# Mutations in a nanobody designed against a type II secretion system chaperone protein

Target, a type II secretion system chaperone protein: MTQIYDASPKELAAMAQRYLRDGILSRATYCYERLMYLGCLRRTGYLRLALVYTKQGKDNAAERVLNRYRAIYKY

Starting nanobody, numbered sequentially: QVQLQESGGGLVQAGGSLRLSCAASGHISSSYAIGWFRQAPGKEREFVGAIRWSDGSTSYADSVKDRFTISRDNAKNTVYLEMNNLKPEDTAVYYCAAGFGLSPDIPSEDLIMYWGQGTQVTVSS

In silico complex, binder last:
Amino acid sequence: MTQIYDASPKELAAMAQRYLRDGILSRATYCYERLMYLGCLRRTGYLRLALVYTKQGKDNAAERVLNRYRAIYKY
Amino acid sequence: QVQLQESGGGLVQAGGSLRLSCAASGHISSSYAIGWFRQAPGKEREFVGAIRWSDGSTSYADSVKDRFTISRDNAKNTVYLEMNNLKPEDTAVYYCAAGFGLSPDIPSEDLIMYWGQGTQVTVSS
Repeated sequence: MTQIYDASPKELAAMAQRYLRDGILSRATYCYERLMYLGCLRRTGYLRLALVYTKQGKDNAAERVLNRYRAIYKY
Repeated sequence: QVQLQESGGGLVQAGGSLRLSCAASGHISSSYAIGWFRQAPGKEREFVGAIRWSDGSTSYADSVKDRFTISRDNAKNTVYLEMNNLKPEDTAVYYCAAGFGLSPDIPSEDLIMYWGQGTQVTVSS
């Protein structure tokens, strides 16, 4: 199993989706936030991060990510 | 939490019209889209159309684009699906859904936060 801190952007994206599917929300959050920091978070990744925040009850964080998504993709 | 309740389903003759309602209980964030999926017997559930809560923009699956219209009433937290020129192939259980990125180019059910119970629409020839 690849360590989160050593993972490439491709590995982080795959891990994020697996953690989200498995309900391990804190690790999914880390992976998506890391991807966003690296400039490697893709269009659906922003929506999935917002979903993860919403499942955690972090509505303000979800809104901030969705605002960033809308600014990038004009939605 | 948000609860979605569909109504307005029923039996209708081909060529007829029907209006479905989806009442949302609770706060609808401007970040949600609310829309409709449908599932015919033995088929996978498919996207029908959605309205983005922030600006009211609508999107539709190609199979219904010129026949179905989605609108909303913000005061009632309600979304409507107006179905015109109905065909037997429109027969399905119609589900209201709320989530992020409900559109033909992002038709992923894994972005849905809330589903309604479904309402049956049957179109007889």

All structures and effects on binding are computational predictions, not measurements.

## Candidate 1: p.Met113Leu

Leucine replaces Met113 in CDR3 of the starting nanobody, whose placement is too uncertain to assign contacts. Predicted affinity increases, and this candidate becomes the incumbent. Leu113 rests against target Leu51 and Thr54, suggesting that a branched aliphatic side chain suits this helical surface better than flexible methionine.

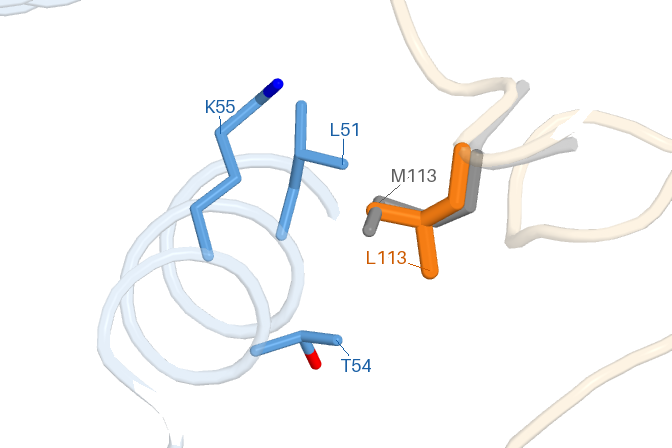
The p.Met113Leu site, with the old side chain gray, the new one orange, and target Leu51, Thr54 and Lys55 blue. The close-ups each come from a single predicted structure, whose polar contacts are dashed; the text counts only contacts that most of the models share.

## Candidate 2: p.Tyr32Arg, p.Leu111Ala, p.Leu113Pro

In the incumbent, Tyr32 of CDR1 touches target Thr54, while in CDR3 Leu111 meets target Leu47 and Arg48, and Leu113 meets target Leu51 and Thr54. Replacing all three greatly reduces predicted binding. No reliable complex emerges, possibly because too much nonpolar contact is removed at once.

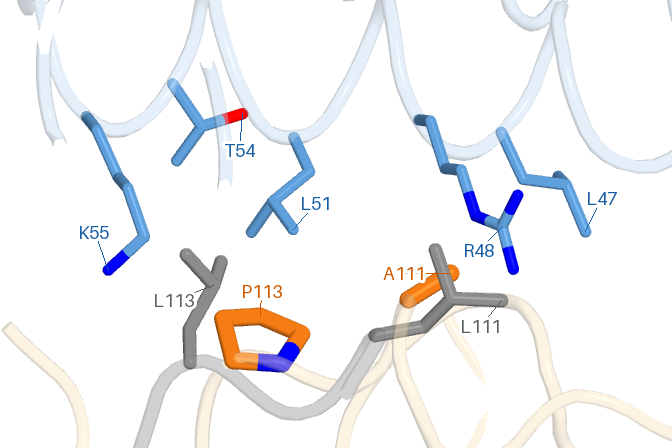
Mutations p.Leu111Ala and p.Leu113Pro beside target Leu47, Arg48, Leu51 and Thr54.

## Candidate 3: p.Gly101His

Histidine replaces CDR3 Gly101, which has no persistent target contact. The candidate is a far better predicted binder and becomes the incumbent. His101 lies against target Leu47, Tyr69 and Tyr75 and hydrogen-bonds to Tyr69, so its polar ring probably fills a site that glycine leaves empty. Binder Ser31 also gains a hydrogen bond to target Glu63, while binder Tyr32 leaves target Thr54 and binder Phe100 leaves target Leu51 and Thr54.

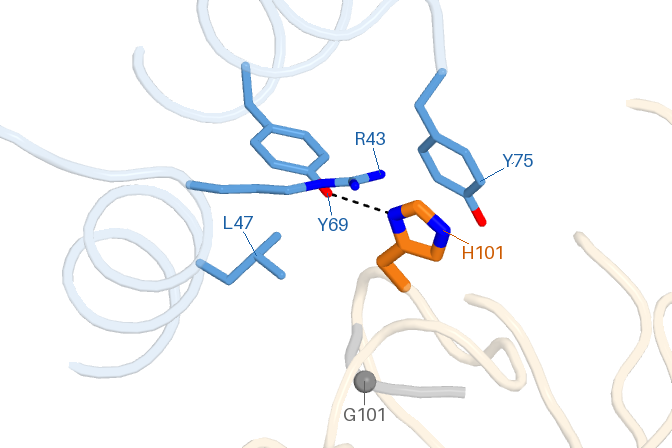
Mutation p.Gly101His among target Leu47, Tyr69 and Tyr75, with the old binder overlaid on the new pose.

## Candidate 4: p.Ala33Val, p.Arg52Gln, p.Phe100Tyr

Binder Ala33 grazes target Tyr75. Arg52 in CDR2 contacts that tyrosine and hydrogen-bonds to its backbone, although close to positively charged target Arg70. Binder Phe100 touches target Ala50 and Leu66. Predicted affinity decreases sharply. Tyr100 adds target Leu51 and a hydrogen bond to Thr54, but Val33 and Gln52 make no stable contact, and binder His101 loses its bond to target Tyr69. These losses plausibly outweigh the gains.

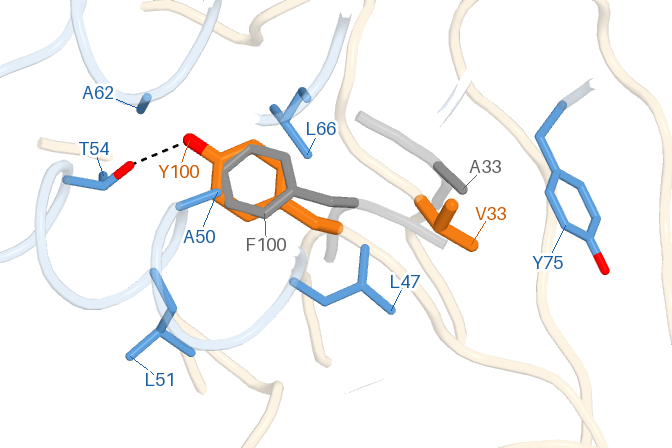
Mutations p.Phe100Tyr and p.Ala33Val with target Ala50, Thr54, Leu66 and Tyr75.

## Candidate 5: p.Arg52Phe, p.Phe100Trp, p.His101Phe

These mutations alter the binder's contacts with target Tyr75 (through Arg52), Ala50 and Leu66 (through Phe100), and Leu47, Tyr69 and Tyr75 (through His101). The candidate is predicted to bind far worse. It cannot be placed reliably; lost hydrogen-bonding groups and added bulk may both contribute.

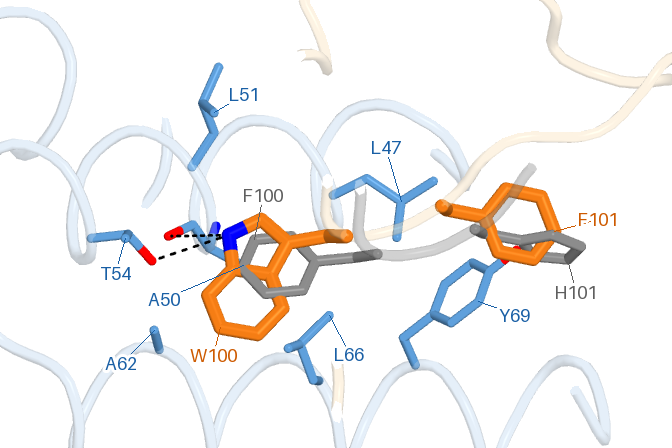
Mutations p.Phe100Trp and p.His101Phe near target Leu47, Ala50, Leu66 and Tyr69.

## Candidate 6: p.Phe100Leu

Binder Phe100, which sits on target Ala50 and Leu66, becomes leucine. Predicted affinity is much lower. Leu100 keeps those partners and adds target Leu51, while binder Ser31 exchanges its hydrogen bond to target Glu63 for a backbone bond to Arg70. Hydrophobicity alone seems insufficient, and the flat phenyl ring may fit more closely.

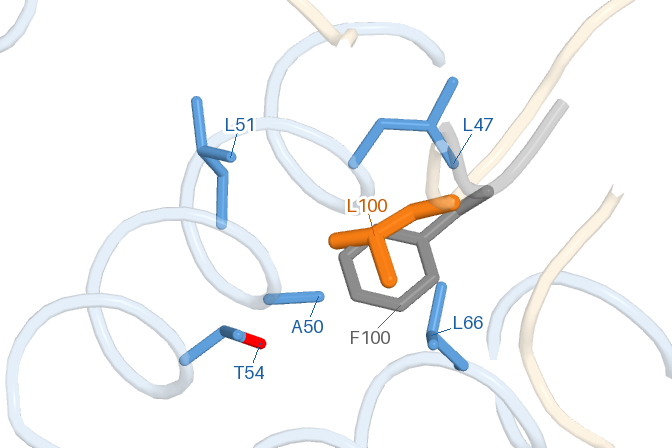
Mutation p.Phe100Leu facing target Ala50, Leu51 and Leu66.

## Candidate 7: p.Phe100Tyr, p.His101Ser, p.Asp110Glu

In CDR3, Phe100 contacts target Ala50 and Leu66, His101 contacts target Leu47, Tyr69 and Tyr75, and Asp110 forms a salt bridge with target Arg48. Predicted binding is strongly reduced. Tyr100 hydrogen-bonds to target Thr54 and Glu110 keeps the bridge, but Ser101 only brushes target Leu47, probably leaving a gap. Binder Arg52 loses its bond to target Tyr75, and binder Ile106 shifts from target Arg43 to Thr44.

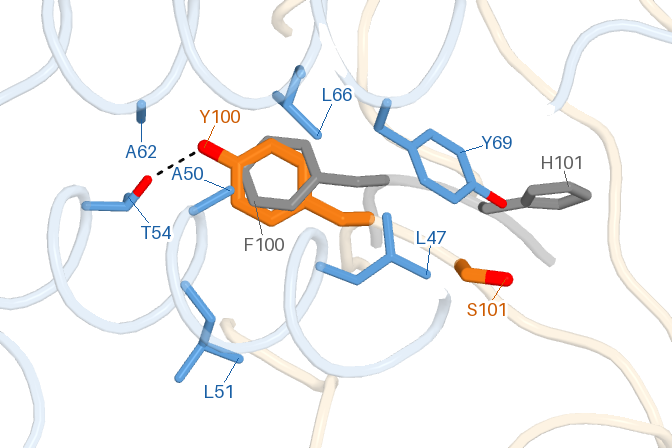
Mutations p.Phe100Tyr and p.His101Ser with target Leu47, Thr54, Leu66 and Tyr69.

## Candidate 8: p.Asp110Glu

Binder Asp110, the salt-bridge partner of target Arg48, is now changed alone. The result is a poorer predicted binder. Glu110 retains the bridge, so the contacts do not explain the decrease; the longer side chain may be harder to hold in place.

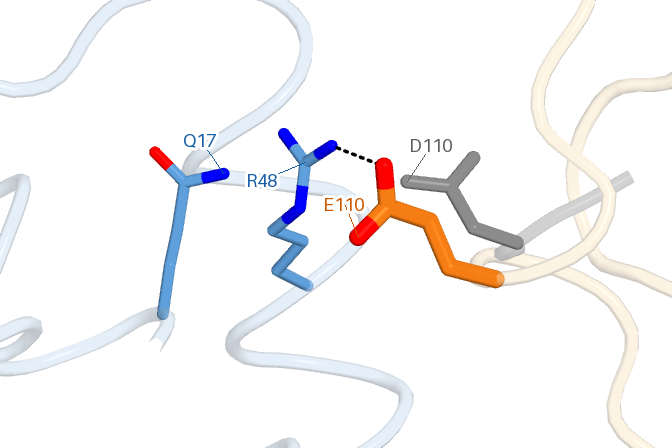
Mutation p.Asp110Glu beside target Gln17 and Arg48.

## Candidate 9: p.Leu111Phe

Phenylalanine replaces binder Leu111, which leans on target Leu47 and Arg48. Predicted affinity decreases greatly. Phe111 keeps these contacts and reaches target Thr44, and binder Ser31 gains a backbone hydrogen bond to target Arg70. Despite these additions, the rigid ring may be too bulky here.

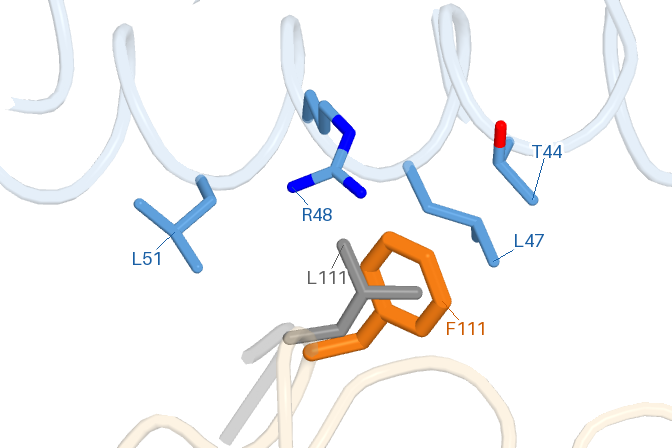
Mutation p.Leu111Phe against target Thr44, Leu47 and Arg48.

## Candidate 10: p.Ser31Arg, p.Leu102Ile, p.Leu113Pro

In the incumbent, Ser31 hydrogen-bonds to target Glu63, Leu102 skims target Tyr75, and Leu113 covers target Leu51 and Thr54. The candidate is predicted to bind worse. Arg31 forms salt bridges with target Asp59 and Glu63 and also reaches Leu66 and Arg70, while Ile102 remains marginal. Pro113 loses target Thr54 and constrains the binder's backbone, which may offset the new charge pairing.

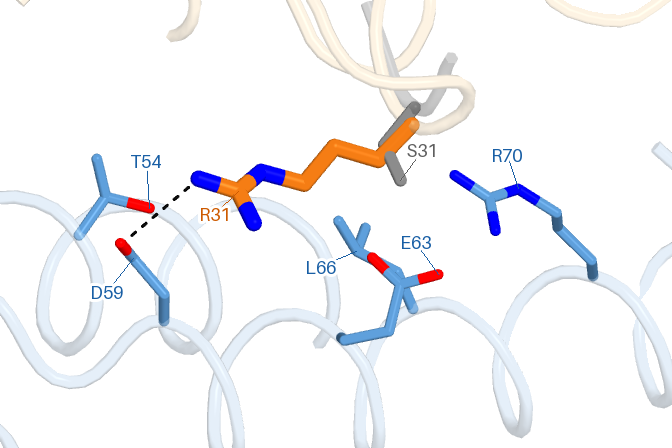
Mutation p.Ser31Arg with target Asp59, Glu63, Leu66 and Arg70.

## Candidate 11: p.Asp110Glu, p.Leu111Arg, p.Leu113Val

This CDR3 stretch engages target Arg48 through Asp110, target Leu47 and Arg48 through Leu111, and target Leu51 and Thr54 through Leu113. Predicted affinity is lower. Glu110 preserves the salt bridge, and Val113 trades target Thr54 for a backbone hydrogen bond to Lys55. Arg111 brings a positive charge beside target Arg48, a possible penalty, although p.Asp110Glu is already unfavorable alone.

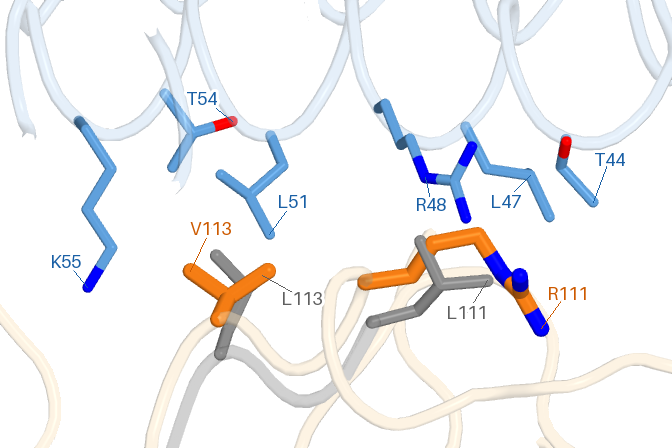
Mutations p.Leu111Arg and p.Leu113Val near target Leu47, Arg48, Leu51 and Lys55.

## Candidate 12: p.Ser54Arg, p.Gly99Ala, p.Asp105Glu

Ser54 in CDR2 and Gly99 in CDR3 lack lasting target contacts, whereas binder Asp105 forms a salt bridge with target Arg43. Predicted binding is improved, and all three mutations enter the incumbent. Arg54 lies against target Arg70 despite their like charges, Ala99 stays uninvolved, and Glu105 gives up the bridge. These contacts do not readily explain the gain.

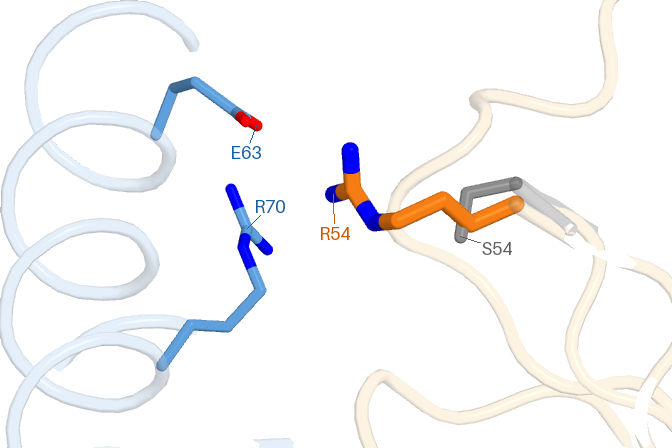
Mutation p.Ser54Arg with target Glu63 and Arg70.

## Candidate 13: p.Pro107Ser, p.Leu111Val, p.Leu113Ile

Within CDR3, Pro107 has no consistent partner, Leu111 meets target Leu47 and Arg48, and Leu113 meets target Leu51 and Thr54. Predicted affinity is higher, making this the incumbent. Ser107 remains free, Val111 touches the target only lightly, and Ile113 keeps target Leu51 while adding a backbone hydrogen bond to Lys55. Binder Asp110 now presses against target Arg48, although binder Arg54 and Ile106 lose packing with target Arg70 and Leu47, respectively. The loop may settle better, but no single mutation can be credited.

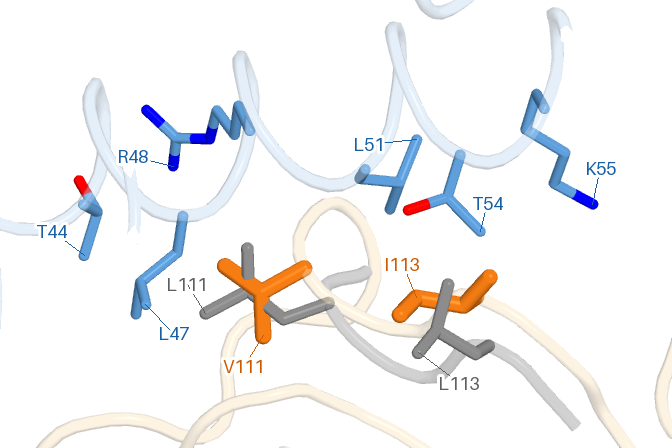
Mutations p.Leu111Val and p.Leu113Ile along target Leu47, Arg48, Leu51 and Lys55.

## Candidate 14: p.Ala33Trp

Tryptophan replaces CDR1 Ala33, which just reaches target Tyr75. Predicted binding is reduced. Trp33 contacts and hydrogen-bonds to that tyrosine, but binder Arg52 loses its bond to the same residue's backbone, suggesting that the indole displaces a more useful interaction. Binder Ser31 gains a hydrogen bond to target Arg70.

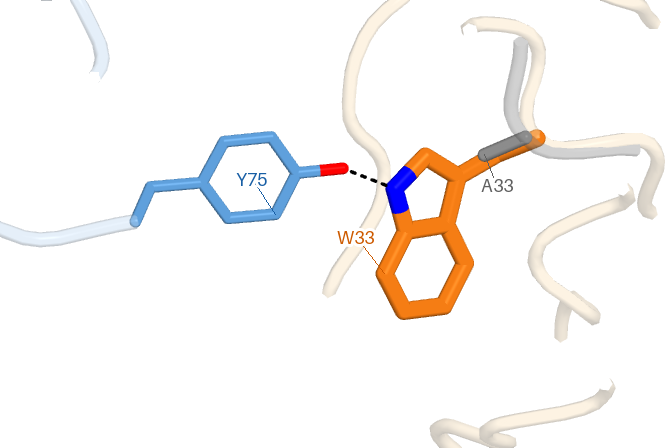
Mutation p.Ala33Trp next to target Tyr75.

## Candidate 15: p.Ala33Ser, p.Phe100Trp, p.Ile112Thr

Binder Ala33 and Ile112 lightly touch target Tyr75 and Leu51, respectively, and Phe100 now covers target Ala50, Thr54 and Leu66. This candidate is a much poorer predicted binder. Its placement is uncertain, as with the earlier Trp100 candidate, so the indole may be too large, though neither case isolates it.

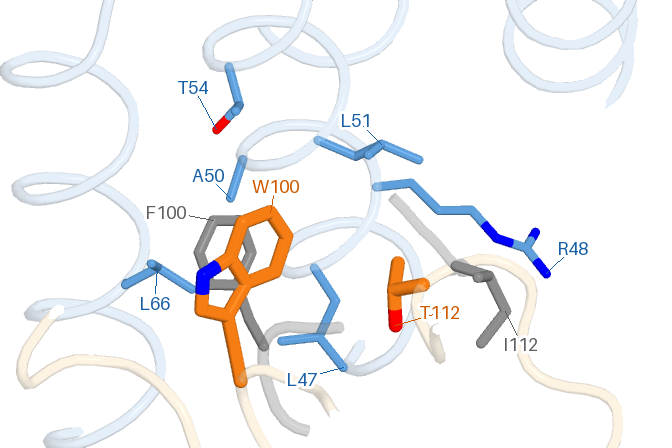
Mutations p.Phe100Trp and p.Ile112Thr with target Ala50, Leu51, Thr54 and Leu66.

## Candidate 16: p.Arg54Lys, p.Phe100Tyr, p.His101Val

In the incumbent, Arg54 lies near target Arg70, Phe100 covers target Ala50, Thr54 and Leu66, and His101 touches target Leu47 and Tyr75 while hydrogen-bonding to Tyr69. Predicted affinity decreases. Lys54 disengages, Tyr100 bonds to target Thr54, and Val101 occupies the histidine's site without its hydrogen bond. That loss may matter, as may the loss of binder Arg52's bond to target Tyr75.

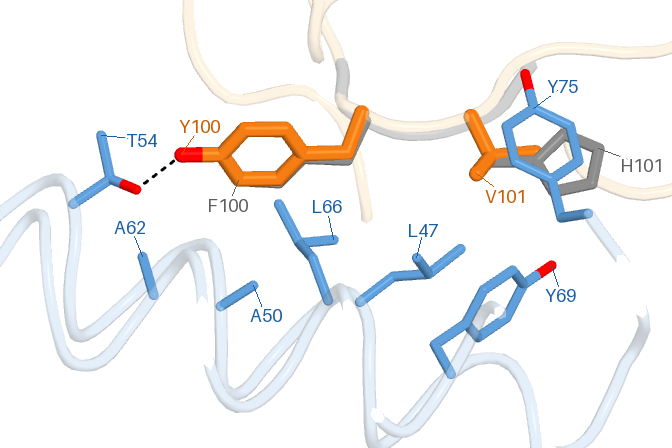
Mutations p.Phe100Tyr and p.His101Val among target Leu47, Thr54, Tyr69 and Tyr75.

## Candidate 17: p.Asp110Tyr

Tyrosine replaces binder Asp110, which pairs with target Arg48 and hydrogen-bonds to target Gln17. Predicted affinity is far lower. Tyr110 finds no stable partner and binder Ile113 loses its bond to target Lys55, although binder Val111 settles on target Leu51. Removal of the carboxylate probably loosens this end of CDR3.

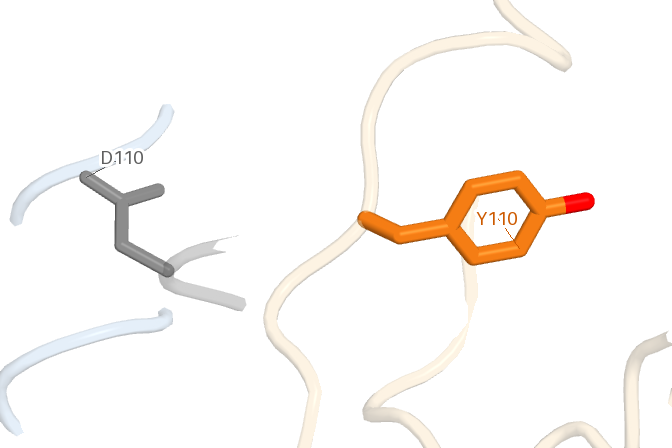
Mutation p.Asp110Tyr, with the old binder overlaid on the new pose and no target residue near enough to draw.

## Candidate 18: p.Arg52Lys, p.Phe100Asp, p.Ile113Val

Binder Arg52 holds target Tyr75, Phe100 covers target Ala50, Thr54 and Leu66, and Ile113 engages target Leu51 and Lys55. With all three changed, the nanobody is predicted to bind much worse. No dependable arrangement is found. Placing charged Asp100 on a largely nonpolar patch is a likely contributor.

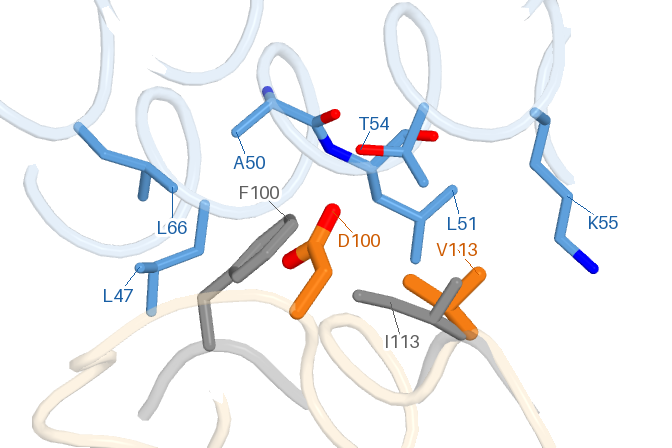
Mutations p.Phe100Asp and p.Ile113Val overlaid on the incumbent's pose, with target Ala50, Leu51, Lys55 and Leu66.

## Candidate 19: p.Ile106Phe

Ile106 in CDR3, which rests against target Arg43, becomes phenylalanine. Predicted binding is greatly reduced. Phe106 spreads across target Arg43, Thr44 and Leu47, so lost contact is not the explanation; the ring may crowd the interface.

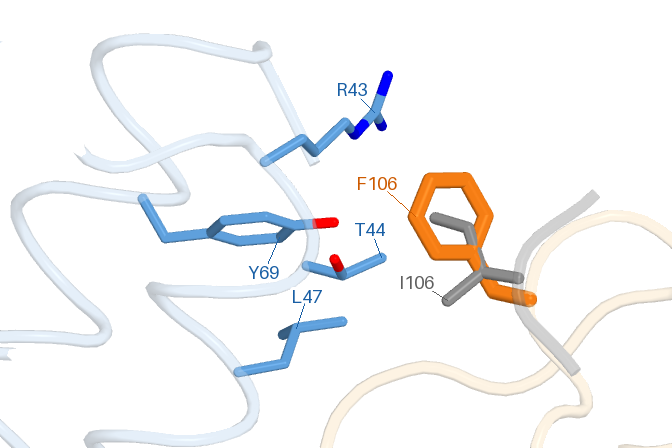
Mutation p.Ile106Phe beside target Arg43, Thr44 and Leu47.

## Final design and predicted preferences

Candidate 13 is the best design overall, a far better predicted binder than the start, with a confidently modelled interface. It carries p.Ser54Arg, p.Gly99Ala, p.Gly101His, p.Asp105Glu, p.Pro107Ser, p.Leu111Val and p.Met113Ile.

Final sequence: QVQLQESGGGLVQAGGSLRLSCAASGHISSSYAIGWFRQAPGKEREFVGAIRWRDGSTSYADSVKDRFTISRDNAKNTVYLEMNNLKPEDTAVYYCAAAFHLSPEISSEDVIIYWGQGTQVTVSS

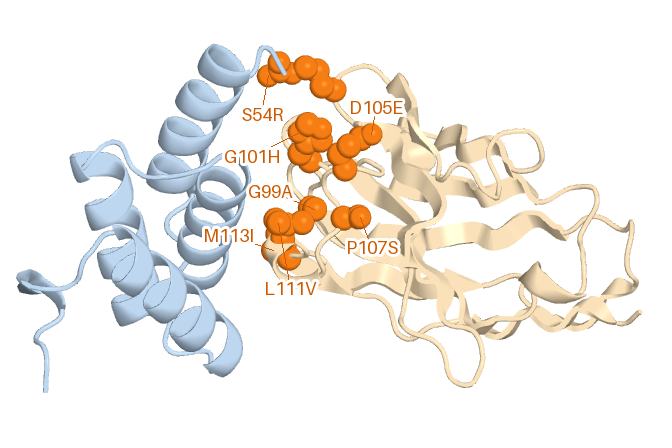
The final complex, with the target pale blue, the binder pale orange and side chains that differ from the start as orange spheres.

The predictions favor an interface carried mainly by CDR3. They prefer phenylalanine at 100 over target Ala50, Thr54 and Leu66, and histidine at 101 to combine packing on target Leu47 and Tyr75 with a hydrogen bond to Tyr69. Aspartate at 110 suits target Arg48 and Gln17. Branched aliphatic residues are favored at 106, beside target Arg43, at 111, and at 113, against target Leu51. Binder Ser31 and Arg52 supply supporting hydrogen bonds to target Glu63 and the Tyr75 backbone.

Single mutations argue against large aromatic residues at binder positions 33, 106, 110 and 111, and even against leucine at 100 or glutamate at 110. Combined mutations suggest, less firmly, avoiding proline at 113, arginine at 111 and the other replacements tried at 52, 100 and 101. Extra contacts often accompany lower predicted affinity, so the predictions favor side chains that fit over those that simply reach farther.